Q: The site includes a glutamate on a helix, beside a strand with exposed leucine nearby. What protein is this?

A: A type II toxin-antitoxin system HicB family antitoxin from Thioalkalivibrio, possibly just one domain. All structures and outcomes here are computed predictions about the interface, not measurements.

Q: The target sequence is: MRYMSYGVRLSRDEAGRYLVTCRDVPEALTDGESQEEALREMGDALRVALAGYVTEGRPIPTPSLTRDGETIVEVDVD

The starting nanobody, numbered sequentially, is: QVQLVESGGGLVQAGGSLRLSCAASGSIFNIKAMGWYRQAPGKQRELVAAIVRSGTPIYADSVKGRFTLSRDNAKNTVYLQMNSLKPEDTAVYYCNVRLRGTYWGQGTQVTVSS

How do they meet?

A: Binder K32 and R98 form salt bridges with that glutamate, target E41. In CDR2, V52 and I58 rest on target L19 and L29, while S54 hydrogen-bonds to target D13 and D31. Each mutant is compared with the incumbent, the best design so far.

Q: Are S to D at position 54 and I to P at 58 worth making?

A: Probably not; binding is predicted to fall. P58 keeps the leucine contacts, but D54 trades hydrogen bonds to target D13 and D31 for a salt bridge with target R17. Those acids may disfavor another negative charge.

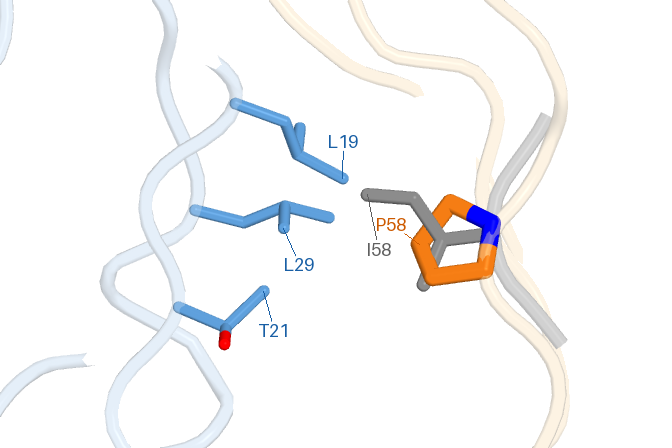
I to P at position 58 near target L19 and L29, with old side chains gray, new ones orange and target residues blue. Dashes in these pictures mark polar contacts in a single prediction; a bond that most other predictions lack is treated as absent in the text.

Q: Tell me if I to T at position 28 with R to N at 98 compromises binding.

A: Yes, severely, by prediction. No reliable complex emerges. Binder I28 has no lasting contact, so losing R98's bonds to target T30 and E41 is the likelier cause.

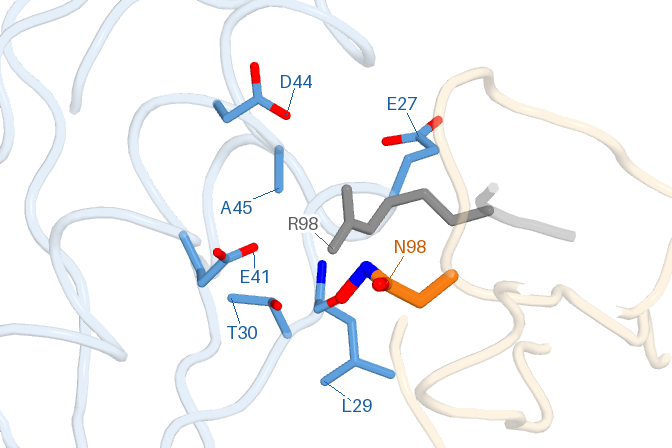
R to N at position 98 near target T30, E41 and A45.

Q: With R to K at position 53 and S to T at 54, is the mutant the better binder?

A: No, it is predicted to be worse. Either residue at 53 only grazes target D31. T54 leans on target R17 without serine's hydrogen bonds, perhaps because its extra methyl reorients the hydroxyl.

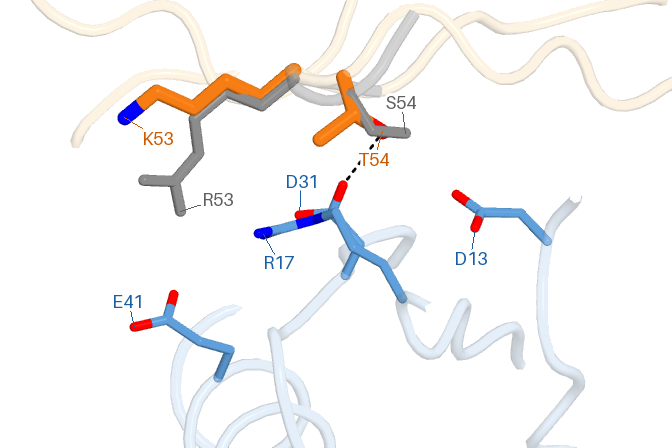
S to T at position 54 and R to K at 53 near target D13, R17 and D31.

Q: Predict the consequence of K to L at position 32 with V to N at 52.

A: Probably much weaker engagement, with no dependable pose. Leucine cannot pair with target E41, and asparagine puts a polar group against target L19 and L29. Either could be responsible.

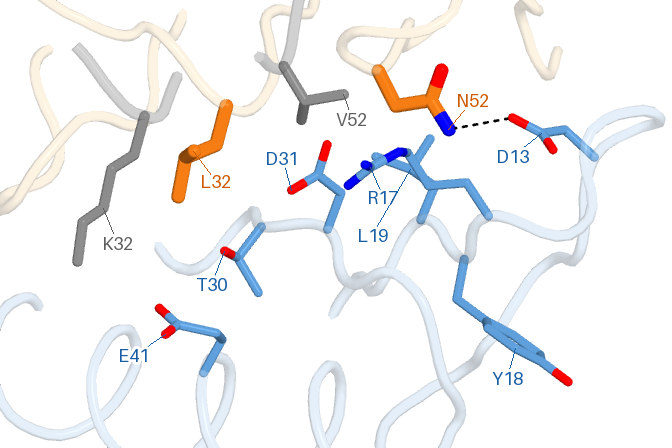
V to N at position 52 and K to L at 32 near target L19, D31 and E41.

Q: Does I to G at position 58 with R to K at 98 compromise recognition?

A: Yes, predicted recognition drops sharply, and the nanobody's placement becomes uncertain. Glycine has nothing to lay against the target leucines, and lysine may not reproduce arginine's bonds to target T30 and E41.

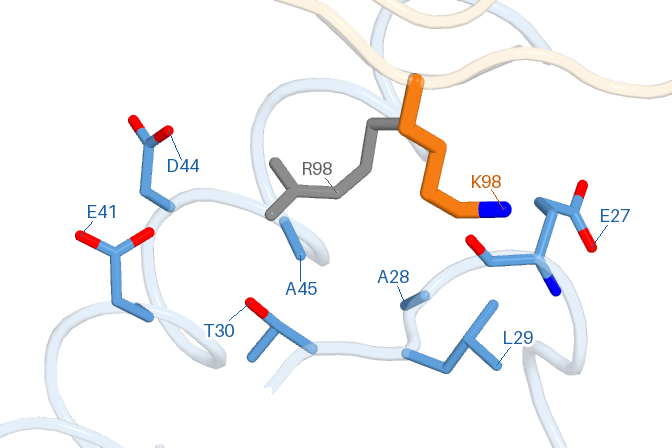
R to K at position 98, overlaid on the earlier design's pose, near target T30 and E41.

Q: Would A to S at position 33 with L to A at 99 bind less well than the incumbent?

A: No, it is expected to bind better, and becomes the incumbent. S33 only brushes target E27 and L29, and position 99 makes no lasting contact either way. The benefit may be indirect: binder R53 gains salt bridges with target D31 and E37.

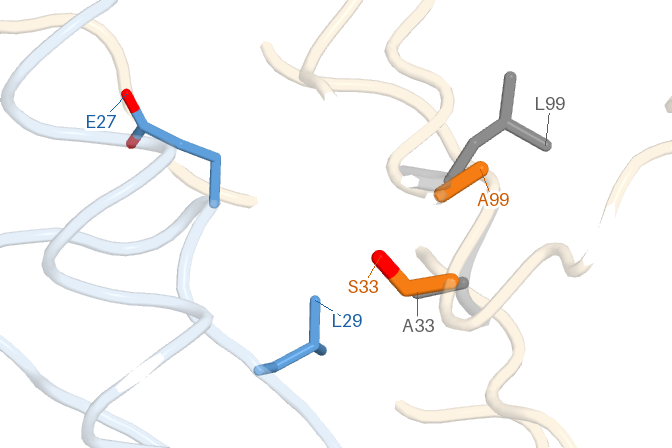
A to S at position 33 and L to A at 99, with target E27 and L29.

Q: Is S to I at position 33 with R to G at 100 worthwhile?

A: Probably not; a loss in binding is predicted. I33 settles on target L29, but binder V52 loses contact with target L29 and T30, suggesting crowding. G100 gives up a faint contact with target V48.

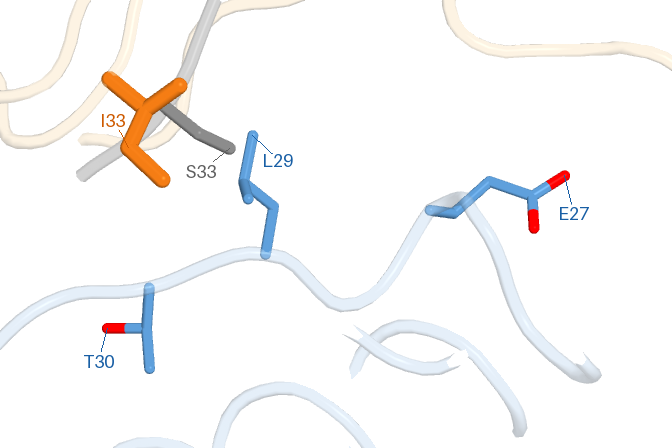
S to I at position 33 near target L29 and T30.

Q: Tell me whether S to D at position 33 with R to I at 100 hurts binding.

A: Yes, predicted binding falls steeply. D33 gains a hydrogen bond to target T30, but brings negative charge to an acidic surface, while I100 removes a positive charge and makes no stable contact. That shift plausibly outweighs the new bond.

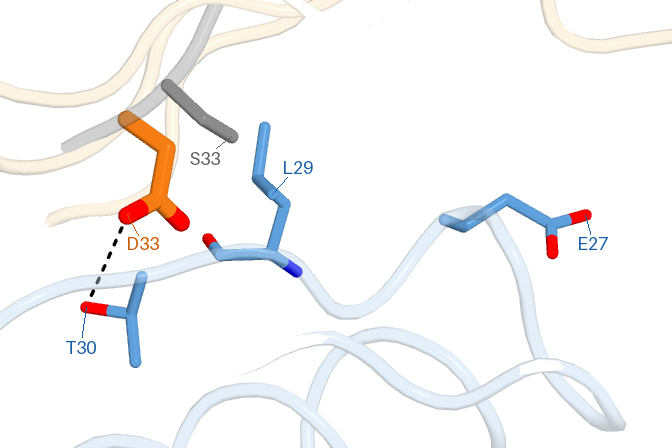
S to D at position 33 near target E27 and T30.

Q: Do A to T at position 50 and T to G at 102 make a better binder?

A: No, a worse one is predicted. T50 lies against target L29 as alanine does. G102 all but loses threonine's contact with target V48, suggesting that this helix favors a side chain there.

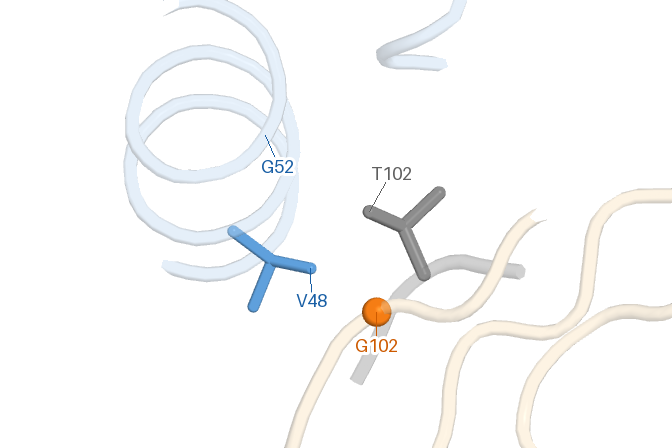
T to G at position 102 near target V48.

Q: What do V to Y at position 52 and I to M at 58 do to engagement?

A: They probably weaken it greatly; no credible pose is found. Binder V52 sits against target L29, T30 and D31, where a tyrosine ring may not fit, though M58 could contribute.

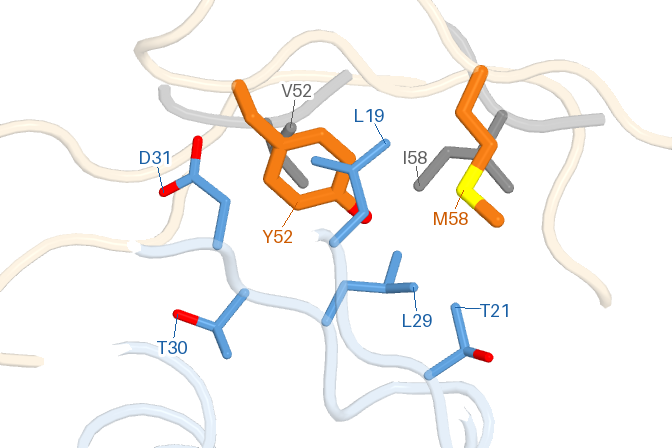
V to Y at position 52 and I to M at 58 near target L19, L29 and D31.

Q: Does R to K at position 53 with N to S at 96 impair recognition?

A: Yes, heavily, in the model. K53 keeps the charge but loses arginine's salt bridges with target D31 and E37, perhaps because it offers fewer hydrogen-bond donors. S96 drops a marginal contact with target E27, and binder contacts with target V48 fade too.

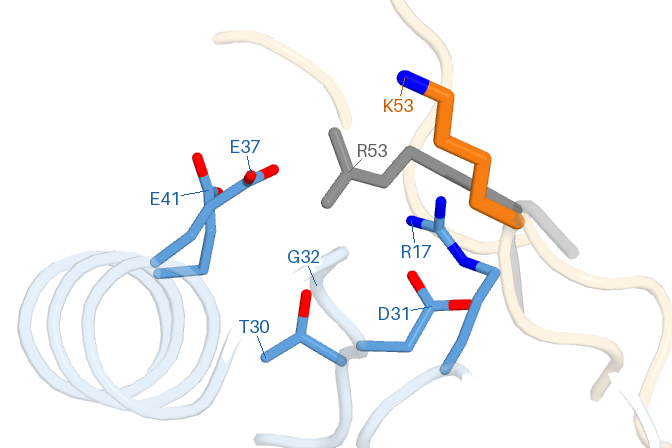
R to K at position 53 near target D31 and E37.

Q: Would K to R at position 32 with R to N at 98 bind less well than the incumbent?

A: No, it is predicted to bind far better, and takes over. Lysine pairs only with target E41; R32 bridges target E41 and D44 and lies along T30 and A45. N98 exchanges arginine's bonds to target L29 and T30 for backbone hydrogen bonds to E27 and A45. Since N98 fares badly in the earlier mutant with K32, the shorter residue may help by making room for R32.

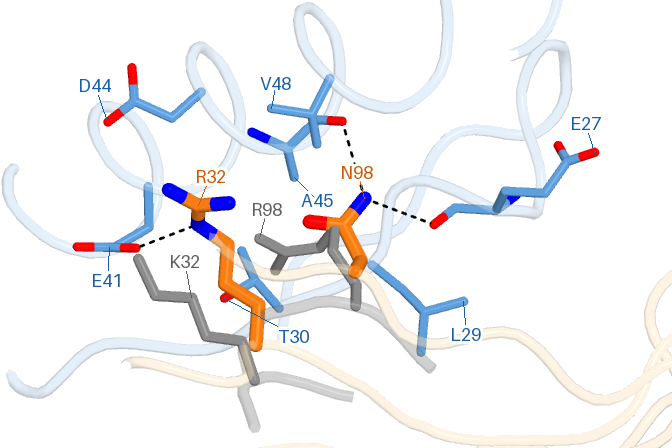
R to N at position 98 and K to R at 32 near target E27, E41, D44 and A45.

Q: What about I to V at position 58 with T to N at 102: worth it?

A: Probably, yes. A gain is predicted, and both are carried forward. N102 extends the contact with target V48 to A49, while V58 keeps target L19 but releases L29. Binder contacts with target E56 also vanish, so the contacts explain the gain only partly.

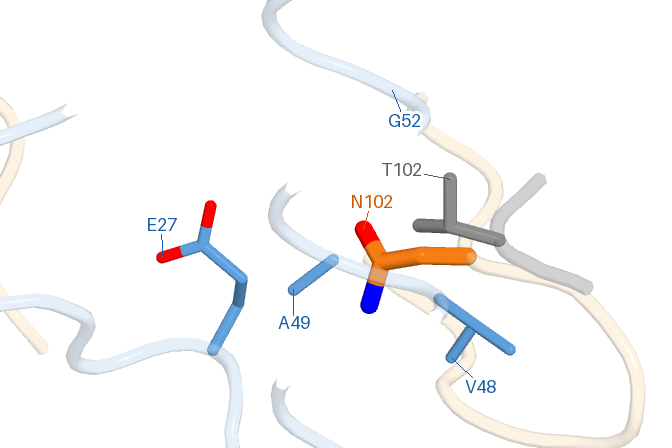
T to N at position 102 near target V48 and A49.

Q: Tell me if S to M at position 54 with V to T at 58 compromises binding.

A: Yes, modelled binding declines. M54 touches more of the target, reaching G32 and E33, but lacks serine's side-chain hydrogen bond to target D31. The more polar T58 hardly reaches target L19. Wider contact apparently does not offset these losses.

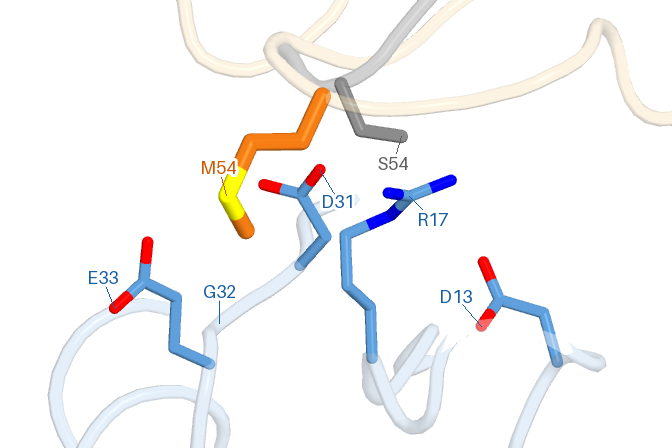
S to M at position 54 near target R17, D31 and E33.

Q: Is the mutant with P to K at position 57 and N to R at 98 the better binder?

A: No, it is predicted to be far worse. Position 57 stays clear of the target. R98 regains its bond to target T30 but loses asparagine's backbone bonds, and binder R32 stops resting on target T30, D44 and A45. The two arginines seem to compete for space.

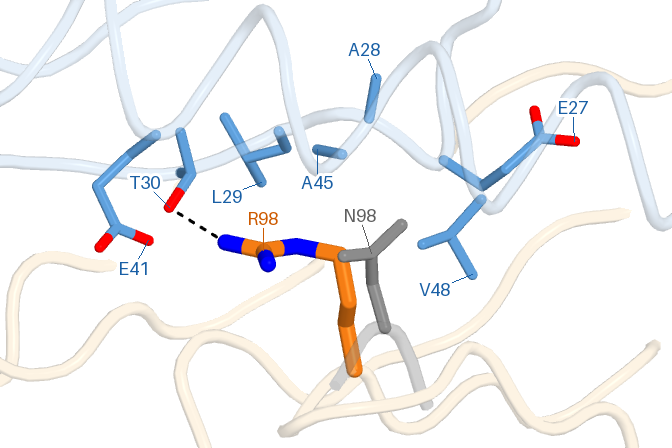
N to R at position 98 near target E27, T30 and A45.

Q: Predict the effect of V to F at position 52 with G to A at 101.

A: Probably much weaker engagement. F52 adds contact with target T21, but binder S54 loses its hydrogen bond to target D31 and binder V58 leaves target L19, as if the ring displaces its neighbors. A101, like glycine, just skims target V48.

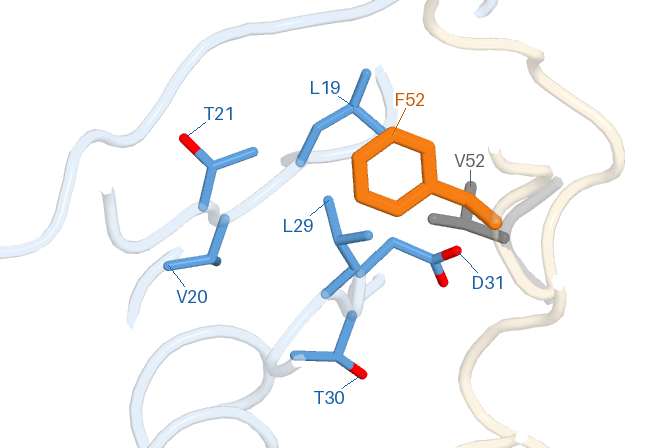
V to F at position 52 near target L19, T21 and D31.

Q: Does R to L at position 32 with V to R at 52 compromise recognition?

A: Yes, a large loss is predicted, with no trustworthy complex. Leucine cannot bridge target E41 and D44, and arginine brings bulk and charge to the target's leucine patch.

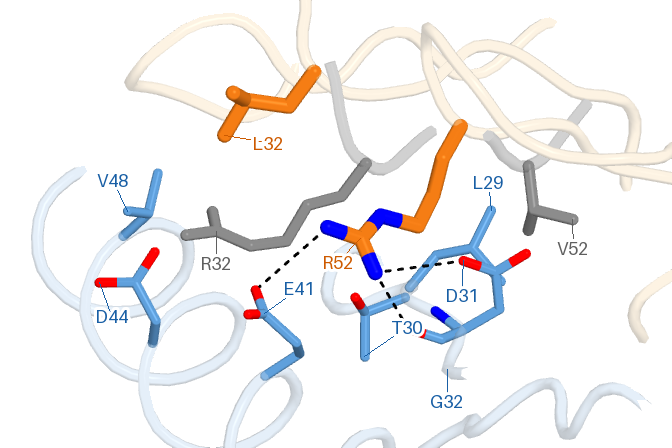
V to R at position 52 and R to L at 32 near target L29, E41 and D44.

Q: Which design comes out best overall?

A: The one carrying R32, S33, V58, N98, A99 and N102, confidently modelled and predicted to bind far better than the start: QVQLVESGGGLVQAGGSLRLSCAASGSIFNIRSMGWYRQAPGKQRELVAAIVRSGTPVYADSVKGRFTLSRDNAKNTVYLQMNSLKPEDTAVYYCNVNARGNYWGQGTQVTVSS

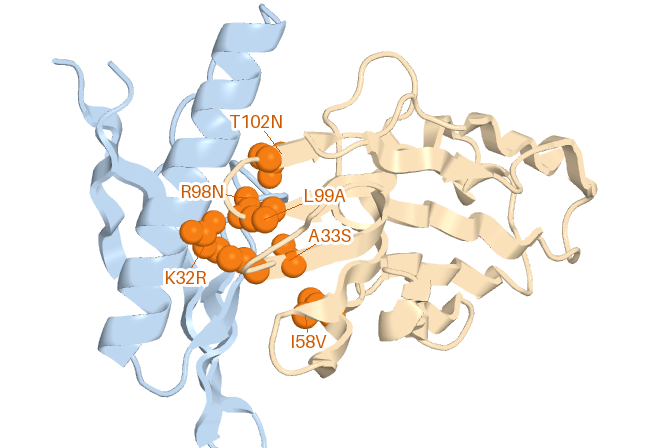
The final complex, with the target pale blue, the binder pale orange and side chains that differ from the start as orange spheres.

Q: What does this target want from a binder?

A: The predictions favor arginine at binder position 32, spanning target E41 and D44, together with asparagine at 98 bonding to target backbone. They favor compact hydrophobic residues at 52 and 58 against the leucine patch, serine at 33 and 54 for hydrogen bonds to target L29's backbone and D31, arginine at 53 near the acids, and a modest side chain at 102 on target V48 and A49.

They disfavor aromatic or polar replacements at 52, added acids at 33 or 54, leucine at 32, and arginines at both 32 and 98. Because every mutant carries two mutations, each single-position preference remains an inference.